# Editing a nanobody against a Bacteroides lasso peptide biosynthesis B2 protein

Target sequence, possibly one domain of the protein: MRSNRKKVRYLYKFAQISFKEKMFLLEAVYFLLYFEAYLYFASFHSCIKKLQVRNTEMRDNVELLKTVKVAIRRGNKLAFWDNKCLVCSLAARRMLEKRGISSTLHLGVRYASAHEMEAHSWLTVGDFHVTPNTDNSFKEIHQL

Starting nanobody: EVQLVESGGGLVQAGGSLRLSCVASGIGFGMLQMAWYRQPPGNERDWVATIVLDVARYADSVKGRFTVSRDNAKNTLYLQMNSLEPEDTATYYCWDKLRKIWGQGTLVTVSS

Co-folded model of the target and the binder:
Amino acid sequence: MRSNRKKVRYLYKFAQISFKEKMFLLEAVYFLLYFEAYLYFASFHSCIKKLQVRNTEMRDNVELLKTVKVAIRRGNKLAFWDNKCLVCSLAARRMLEKRGISSTLHLGVRYASAHEMEAHSWLTVGDFHVTPNTDNSFKEIHQL
Amino acid sequence: EVQLVESGGGLVQAGGSLRLSCVASGIGFGMLQMAWYRQPPGNERDWVATIVLDVARYADSVKGRFTVSRDNAKNTLYLQMNSLEPEDTATYYCWDKLRKIWGQGTLVTVSS
């Protein structure tokens, strides 16, 4: 009973977004799935080479950046599984690359506890965070 | 299917050294976020060390004695264990955090 109301609310929200936003969402879901599979099967060396690919032909387009950011966020919420921060960043980077926008992929670490170190990745175009850096608590170790 | 296989365990006298290896078998995979854990006999698994790309962190009990490294060409993670103590006796496991898979473990026994 209550789950049907949640499904109707979700479908209603999806129907309210524009056709352009729907197309970006479908693209985001595709690349999220693609990079999830890629990272699962790819070797360490292959992953590093993929992370280093970068286009340099750019103009900032804040509206396009926001559209990609929202599409990745929406696509990640639709997934049956939580996508890793790296998967989200790679998907967003690919979407921007197709549209001629160069981005910077950041890799960082922090101490989650006395026993663990957490890793995080985030994507920027200039100062705009296309995928977030949670709390800015991660110490950056690489840029790609 | 991706599997992690540990090796290099065995019996060693206190003060000795061992080098453990963790090799990916099957389809290739990335080792971006890897860790070593150990399970002493009759106890729960304890964290030993974590490596993310070039950055490693160690449990206080092993700092200065253990070193994590990797060989990207061989898709192999290493644990160099020096100045071993009887308290280091355990089954050692590697952990791939990104794929959430464990290796099968390798037994290290440190005799007095």

The target's site combined helical residues around Tyr40, Phe44, Ile48 and Leu86 with strand residues around Leu107, Ala119 and Ile141, bordered by loop residues including Lys84 and His115. Numbering is sequential along each chain, rather than by an antibody scheme. All structures and outcomes were computed, and none was tested experimentally.

## 1. Q33W and K97Y

Q33W in CDR1 with K97Y in CDR3 was predicted to strengthen binding, and became the working design. The starting nanobody could not be placed reliably, but now Trp33 lay against the target's Leu107, Ala119, His120 and Ser121, and Tyr97 against Glu118 and Ala119. Broad rings plausibly covered these strands better than flexible polar chains, though neither edit was tested alone.

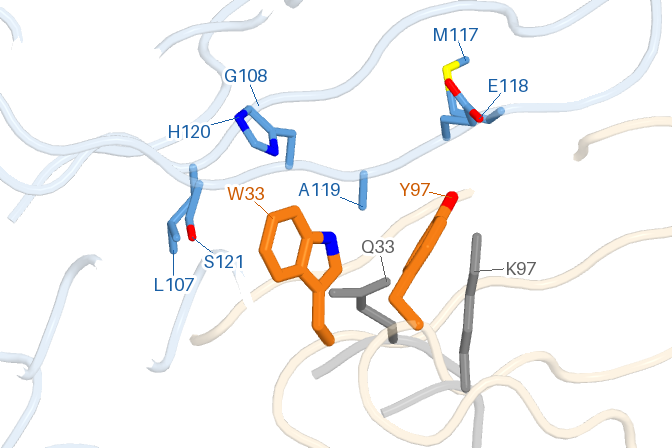
Q33W and K97Y near target Leu107 and Met117 to Ser121, with old side chains gray, new ones orange and target residues blue. Each close-up shows one of several predicted models, with close polar atoms joined by dashes; the text counts only contacts that most of the models share.

## 2. T50H and L98V

Combining T50H in CDR2 with L98V in CDR3 ranked worse. His50 packed against the target's Ile141, which threonine had only grazed, while Val98 met Lys84 instead of Leu86. Losing the hydrophobic leucine pairing may have outweighed any gain.

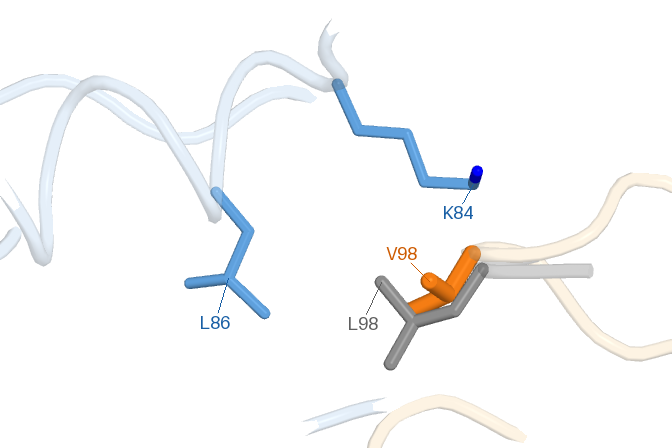
L98V beside target Lys84 and Leu86.

## 3. M31R and L32Y

The CDR1 edits M31R and L32Y were predicted to be strongly deleterious, leaving no reliable pose. Met31 had lacked a steady partner, whereas Leu32 had rested on the target's Phe44 and Cys47. Tyrosine may have been too bulky there, although the added charge could also have mattered.

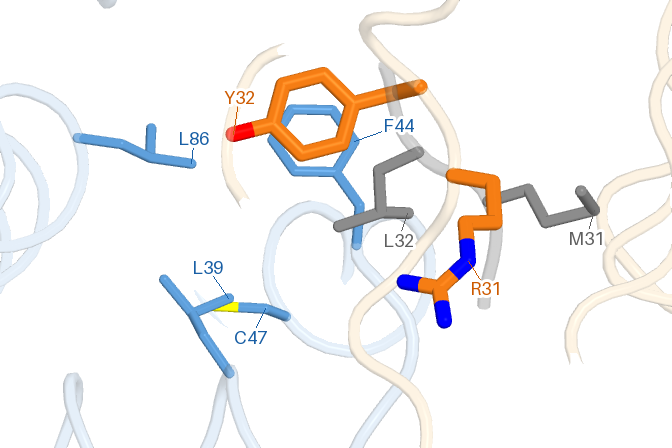
M31R and L32Y near target Leu39, Phe44, Cys47 and Leu86.

## 4. F29N

F29N in CDR1 was predicted to be neutral and was not kept. Phenylalanine had packed against the target's Leu39, Tyr40, Ala42 and Cys47; asparagine merely brushed Ala42, Ser43 and Phe44. The ring seemed dispensable, though CDR2 also exchanged contacts and may have compensated.

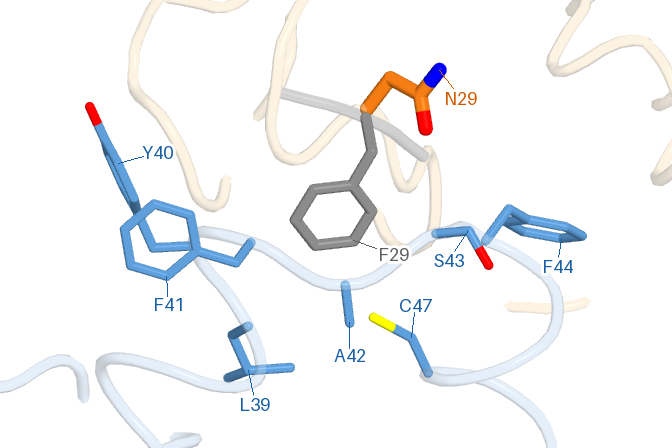
F29N beside the target's Leu39 to Phe44 stretch and Cys47.

## 5. W33P and Y97M

Together, W33P and Y97M were predicted to weaken binding. Pro33 retained only Leu107 of tryptophan's target partners, and Met97 traded Glu118 for Ile141. The pose shifted, costing framework hydrogen bonds to the target's His115 and Met117 despite new contacts elsewhere. The two aromatic rings had probably helped seat the nanobody.

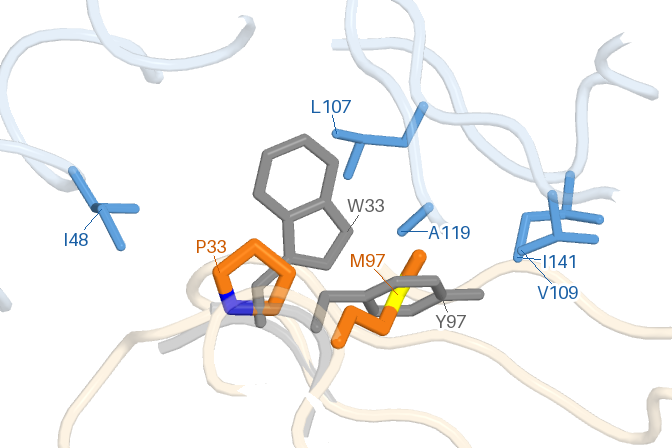
W33P and Y97M near target Leu107, Ala119 and Ile141, with the old binder laid onto the new pose.

## 6. L98D

On its own, L98D ranked worse. Asp98 left the target's Leu86 for Lys84, the pose moved, and the binder's Asp46 lost its hydrogen bond to His115. Even with a lysine nearby, a carboxylate was apparently a poor replacement for leucine's hydrophobic packing.

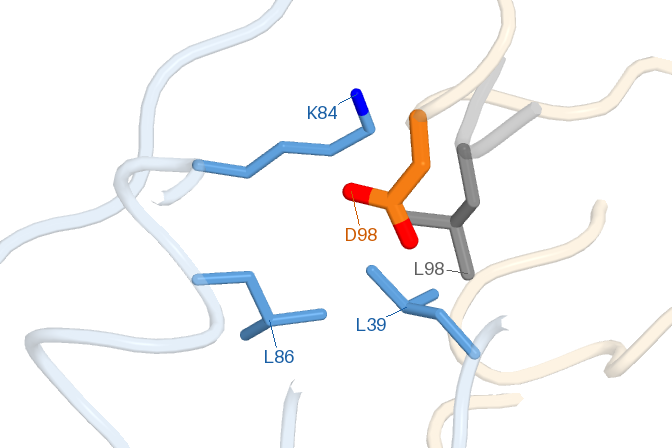
L98D near target Leu39, Lys84 and Leu86.

## 7. V52I

V52I in CDR2 was predicted to be beneficial and joined the working design. Isoleucine kept valine's target partners, Leu107 and Ile141, and its extra carbon probably filled that hydrophobic patch more snugly. Elsewhere, the binder's Trp33 reached Leu86, Val55 reached Ile141 and Glu44 hydrogen-bonded to His115, while Leu53 lost Leu144.

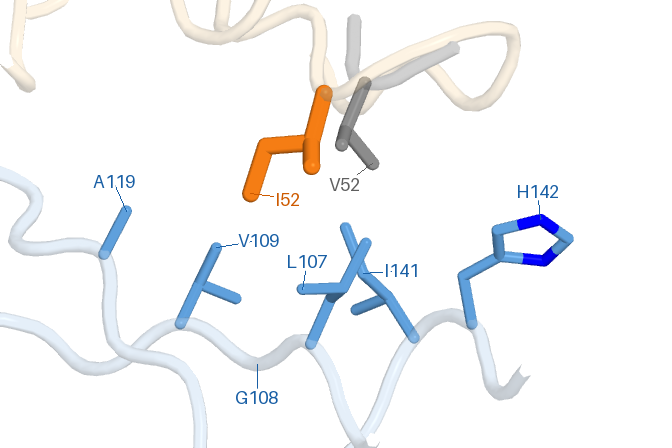
V52I near target Leu107, Val109, Ala119 and Ile141.

## 8. F29L, L53K, D54N and Y97L

The variant carrying F29L, L53K, D54N and Y97L ranked far worse, with no dependable pose. Leu53 had sat among the target's Ile48, Leu51, Leu107 and His142, a largely hydrophobic setting likely to resist lysine. Leu97 also lacked the hydroxyl of tyrosine, which had hydrogen-bonded to the target's Met117 backbone. The blame could not be apportioned.

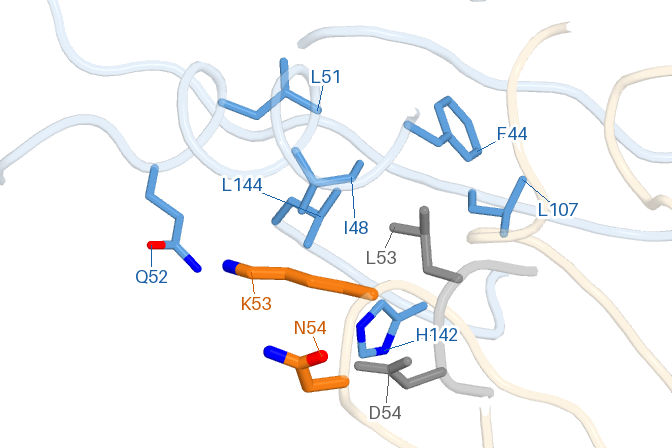
L53K and D54N near target Ile48, Leu51, Leu107 and His142.

## 9. Y97I and L98I

Predicted binding weakened sharply with Y97I and L98I. Ile97 still packed along the target's Met117 to Ala119 but lost tyrosine's hydrogen bond, and Ile98 abandoned Lys84 and Leu86, just skimming Ala119. The pose shifted and framework hydrogen bonds to target His115 and Met117 disappeared. Shape evidently mattered beyond hydrophobicity, and adjacent beta-branched residues may have constrained CDR3.

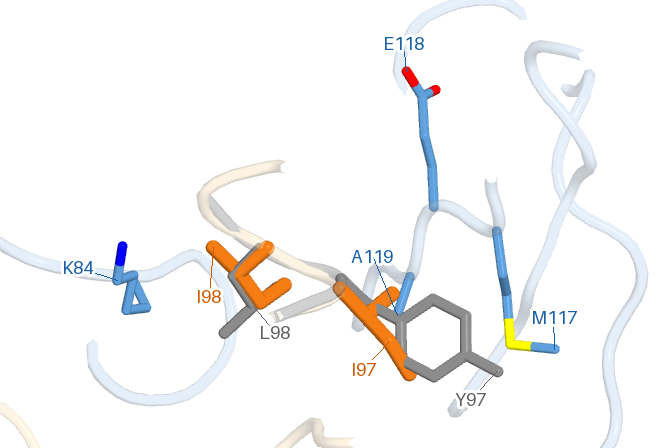
Y97I and L98I near target Lys84 and Met117 to Ala119, with the old binder laid onto the new pose.

## 10. R99K

R99K in CDR3 left the ranking essentially unchanged and was not adopted. Arginine had leaned on the target's Tyr40, while lysine found no lasting partner, suggesting that this contact contributed little.

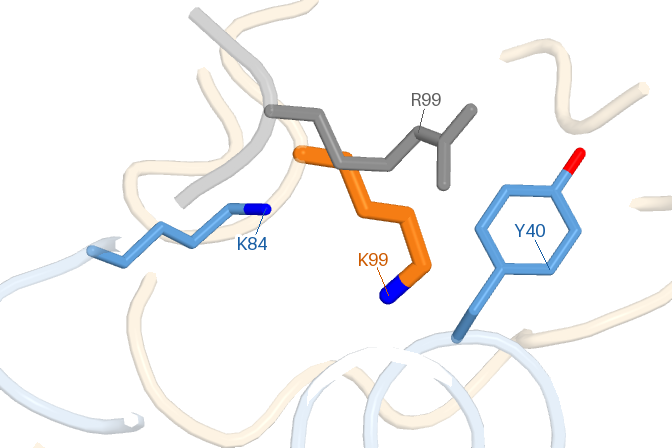
R99K near target Tyr40 and Lys84.

## 11. F29A, T50G, L53I and Y97I

F29A, T50G, L53I and Y97I were together predicted to be highly deleterious. Ala29 lost the backbone hydrogen bond to the target's Tyr40, and Gly50 made no steady contact. Ile53 gave up target Ile48 and His142, while Ile97 kept only Ala119. The framework's hold on His115 also changed, so the cost probably reflected several losses.

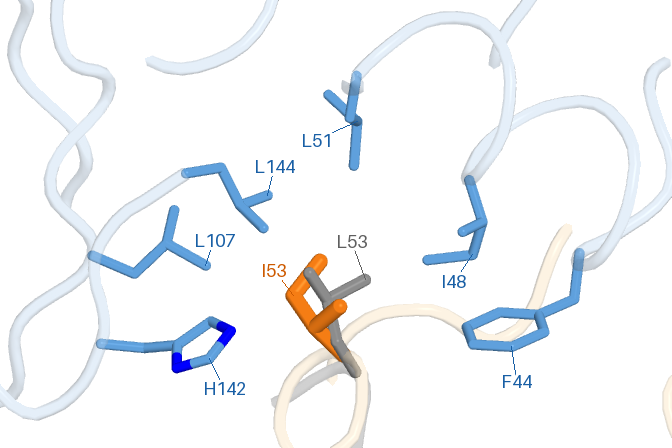
L53I near target Ile48, Leu51, Leu107 and His142.

## 12. G28D

The predicted effect of G28D in CDR1 was neutral, so glycine stayed. Its backbone hydrogen bond to the target's Tyr40 vanished and aspartate made no stable contact, again suggesting a forgiving edge of the interface.

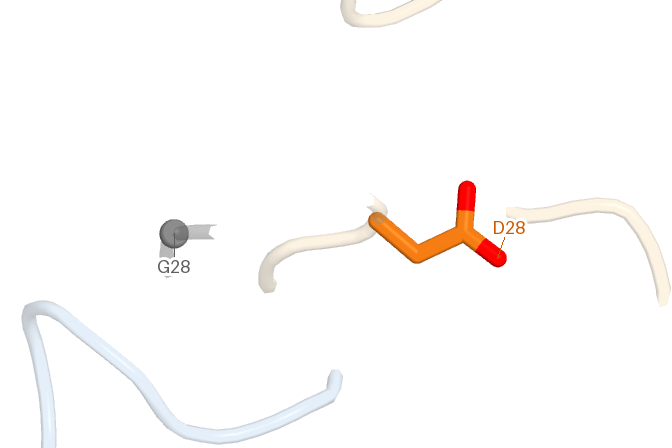
G28D, with the old binder laid onto the new pose and no target residue close enough to draw.

## 13. G30M and D54V

G30M in CDR1 with D54V in CDR2 ranked about level and was set aside. Met30 packed against the target's Ala42, which glycine had only brushed, and Ser43. Position 54 stayed without a steady partner. Added contact at this rim brought no evident gain.

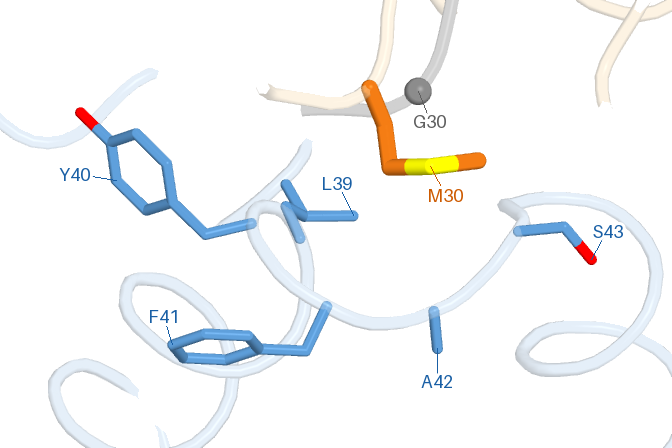
G30M beside target Leu39 to Ser43.

## 14. G30P, L53Y, D54S and R57L

G30P, L53Y, D54S and R57L were predicted to strengthen binding, and all entered the working design. Pro30 settled against the target's Phe44 and Cys47, perhaps stiffening CDR1. Tyr53 kept leucine's partners and extended to Leu144 and Gln52, hydrogen-bonding to the latter. Leu57 added target Val109 to arginine's Ile141 contact, while Ser54 only grazed His142. Fuller coverage of hydrophobic surface was a plausible cause, but no edit was isolated.

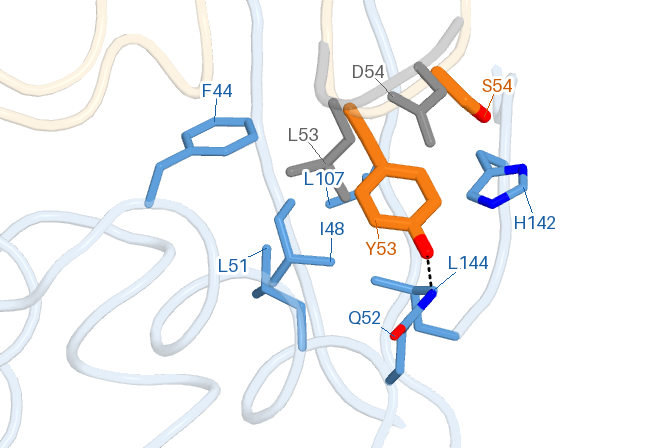
L53Y and D54S near target Ile48, Leu51, Gln52, His142 and Leu144.

## 15. Y53F and V55Y

Pairing Y53F with V55Y in CDR2 was predicted to be neutral, and the working design stood. Phe53 lost the target's Gln52, His142 and Leu144 but kept Ile48, Leu51 and Leu107 and gained Leu86. Tyr55 traded target Ile141 for Leu107 and hydrogen-bonded to His142. Either the Gln52 hydrogen bond was dispensable or the new contacts offset its loss.

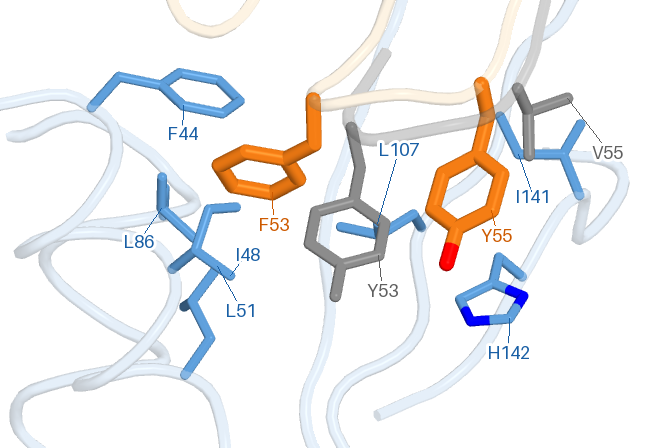
Y53F and V55Y near target Ile48, Leu51, Leu107 and His142.

## 16. Y53Q and L98W

With Y53Q and L98W, the variant ranked much worse. Gln53 retained only the target's His142, whereas Trp98 kept leucine's partners, Lys84 and Leu86. Vacating the hydrophobic surface around position 53 seemed the likelier cause, but tryptophan's bulk may have contributed, since the binder's Trp33 lost Cys85 and Arg99 lost its hydrogen bond to Leu39.

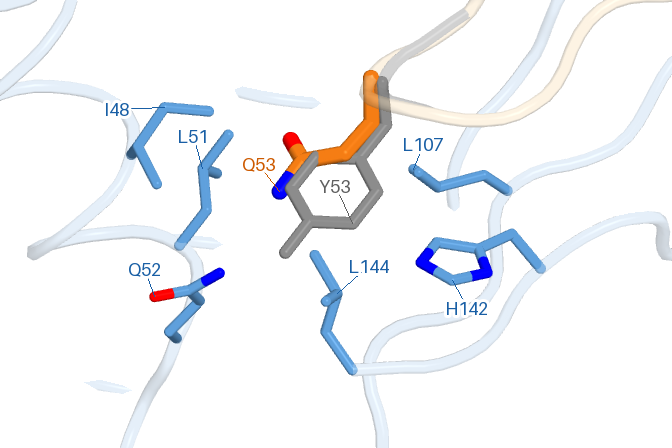
Y53Q near target Ile48, Leu51, Gln52, Leu107 and His142.

## 17. Y53L, V55T, L57F and Y97F

The combination of Y53L, V55T, L57F and Y97F was predicted to weaken binding. Leu53 no longer reached the target's Gln52, His142 or Leu144, Thr55 lost Ile141 and scarcely met His142, and Phe57 lost Val109. Phe97 preserved tyrosine's packing and added target Met117, so thinner CDR2 contact was the more likely explanation.

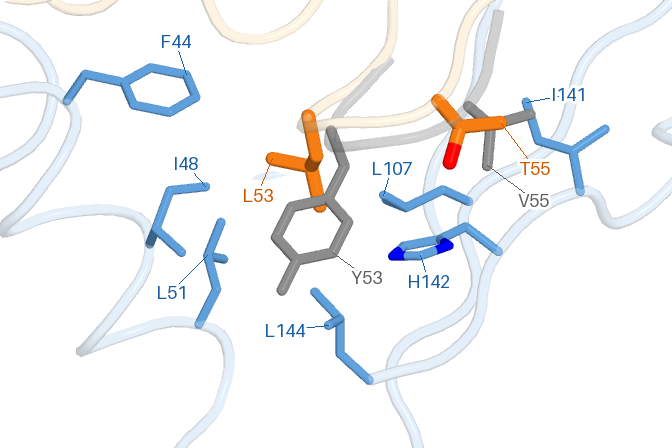
Y53L and V55T near target Leu51, Leu107, Ile141 and His142.

## The final design

Variant 14 was the best overall, carrying G30P, Q33W, V52I, L53Y, D54S, R57L and K97Y. It ranked far better than the start, with a moderately confident predicted interface.

Final sequence: EVQLVESGGGLVQAGGSLRLSCVASGIGFPMLWMAWYRQPPGNERDWVATIIYSVALYADSVKGRFTVSRDNAKNTLYLQMNSLEPEDTATYYCWDYLRKIWGQGTLVTVSS

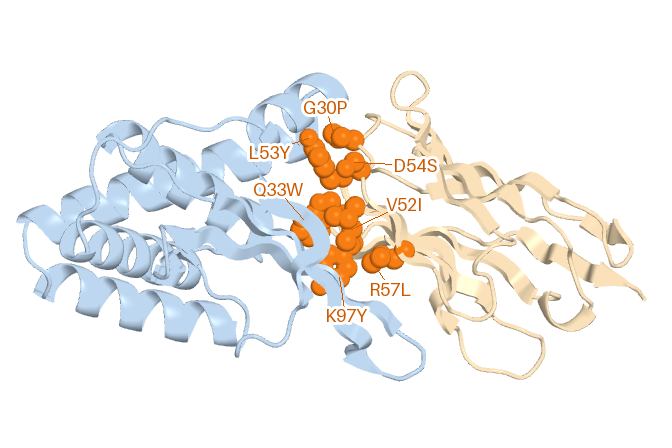
The final complex, with the target pale blue, the binder pale orange and side chains changed from the start as orange spheres.

## What this target wants

The predictions favored broad aromatic and hydrophobic coverage of the strands and neighboring helices. Binder Trp33 spanned the target's Cys85, Leu86, Leu107 and Ala119 to Ser121, with Tyr97 alongside at Glu118 and Ala119. In CDR2, they favored isoleucine over valine at 52 and an aromatic ring at 53, against target Ile48, Leu51 and Leu107, with Val55 and Leu57 covering Ile141. Binder Pro30 and Leu32 met Phe44 and Cys47, and Leu98 met Leu86. The framework supplied the polar anchors, with Glu44, Asp46 and Trp47 hydrogen-bonding to target His115, and Tyr37 to the Met117 backbone.

Aspartate at binder position 98 was disfavored on its own. Other warnings came from combined edits and were less certain: lysine or glutamine at 53, nonaromatic residues at 33 or 97, any other replacement tried for Leu98, and tyrosine at 32 beside arginine at 31. The single edits tried at 28, 29 and 99 made little predicted difference.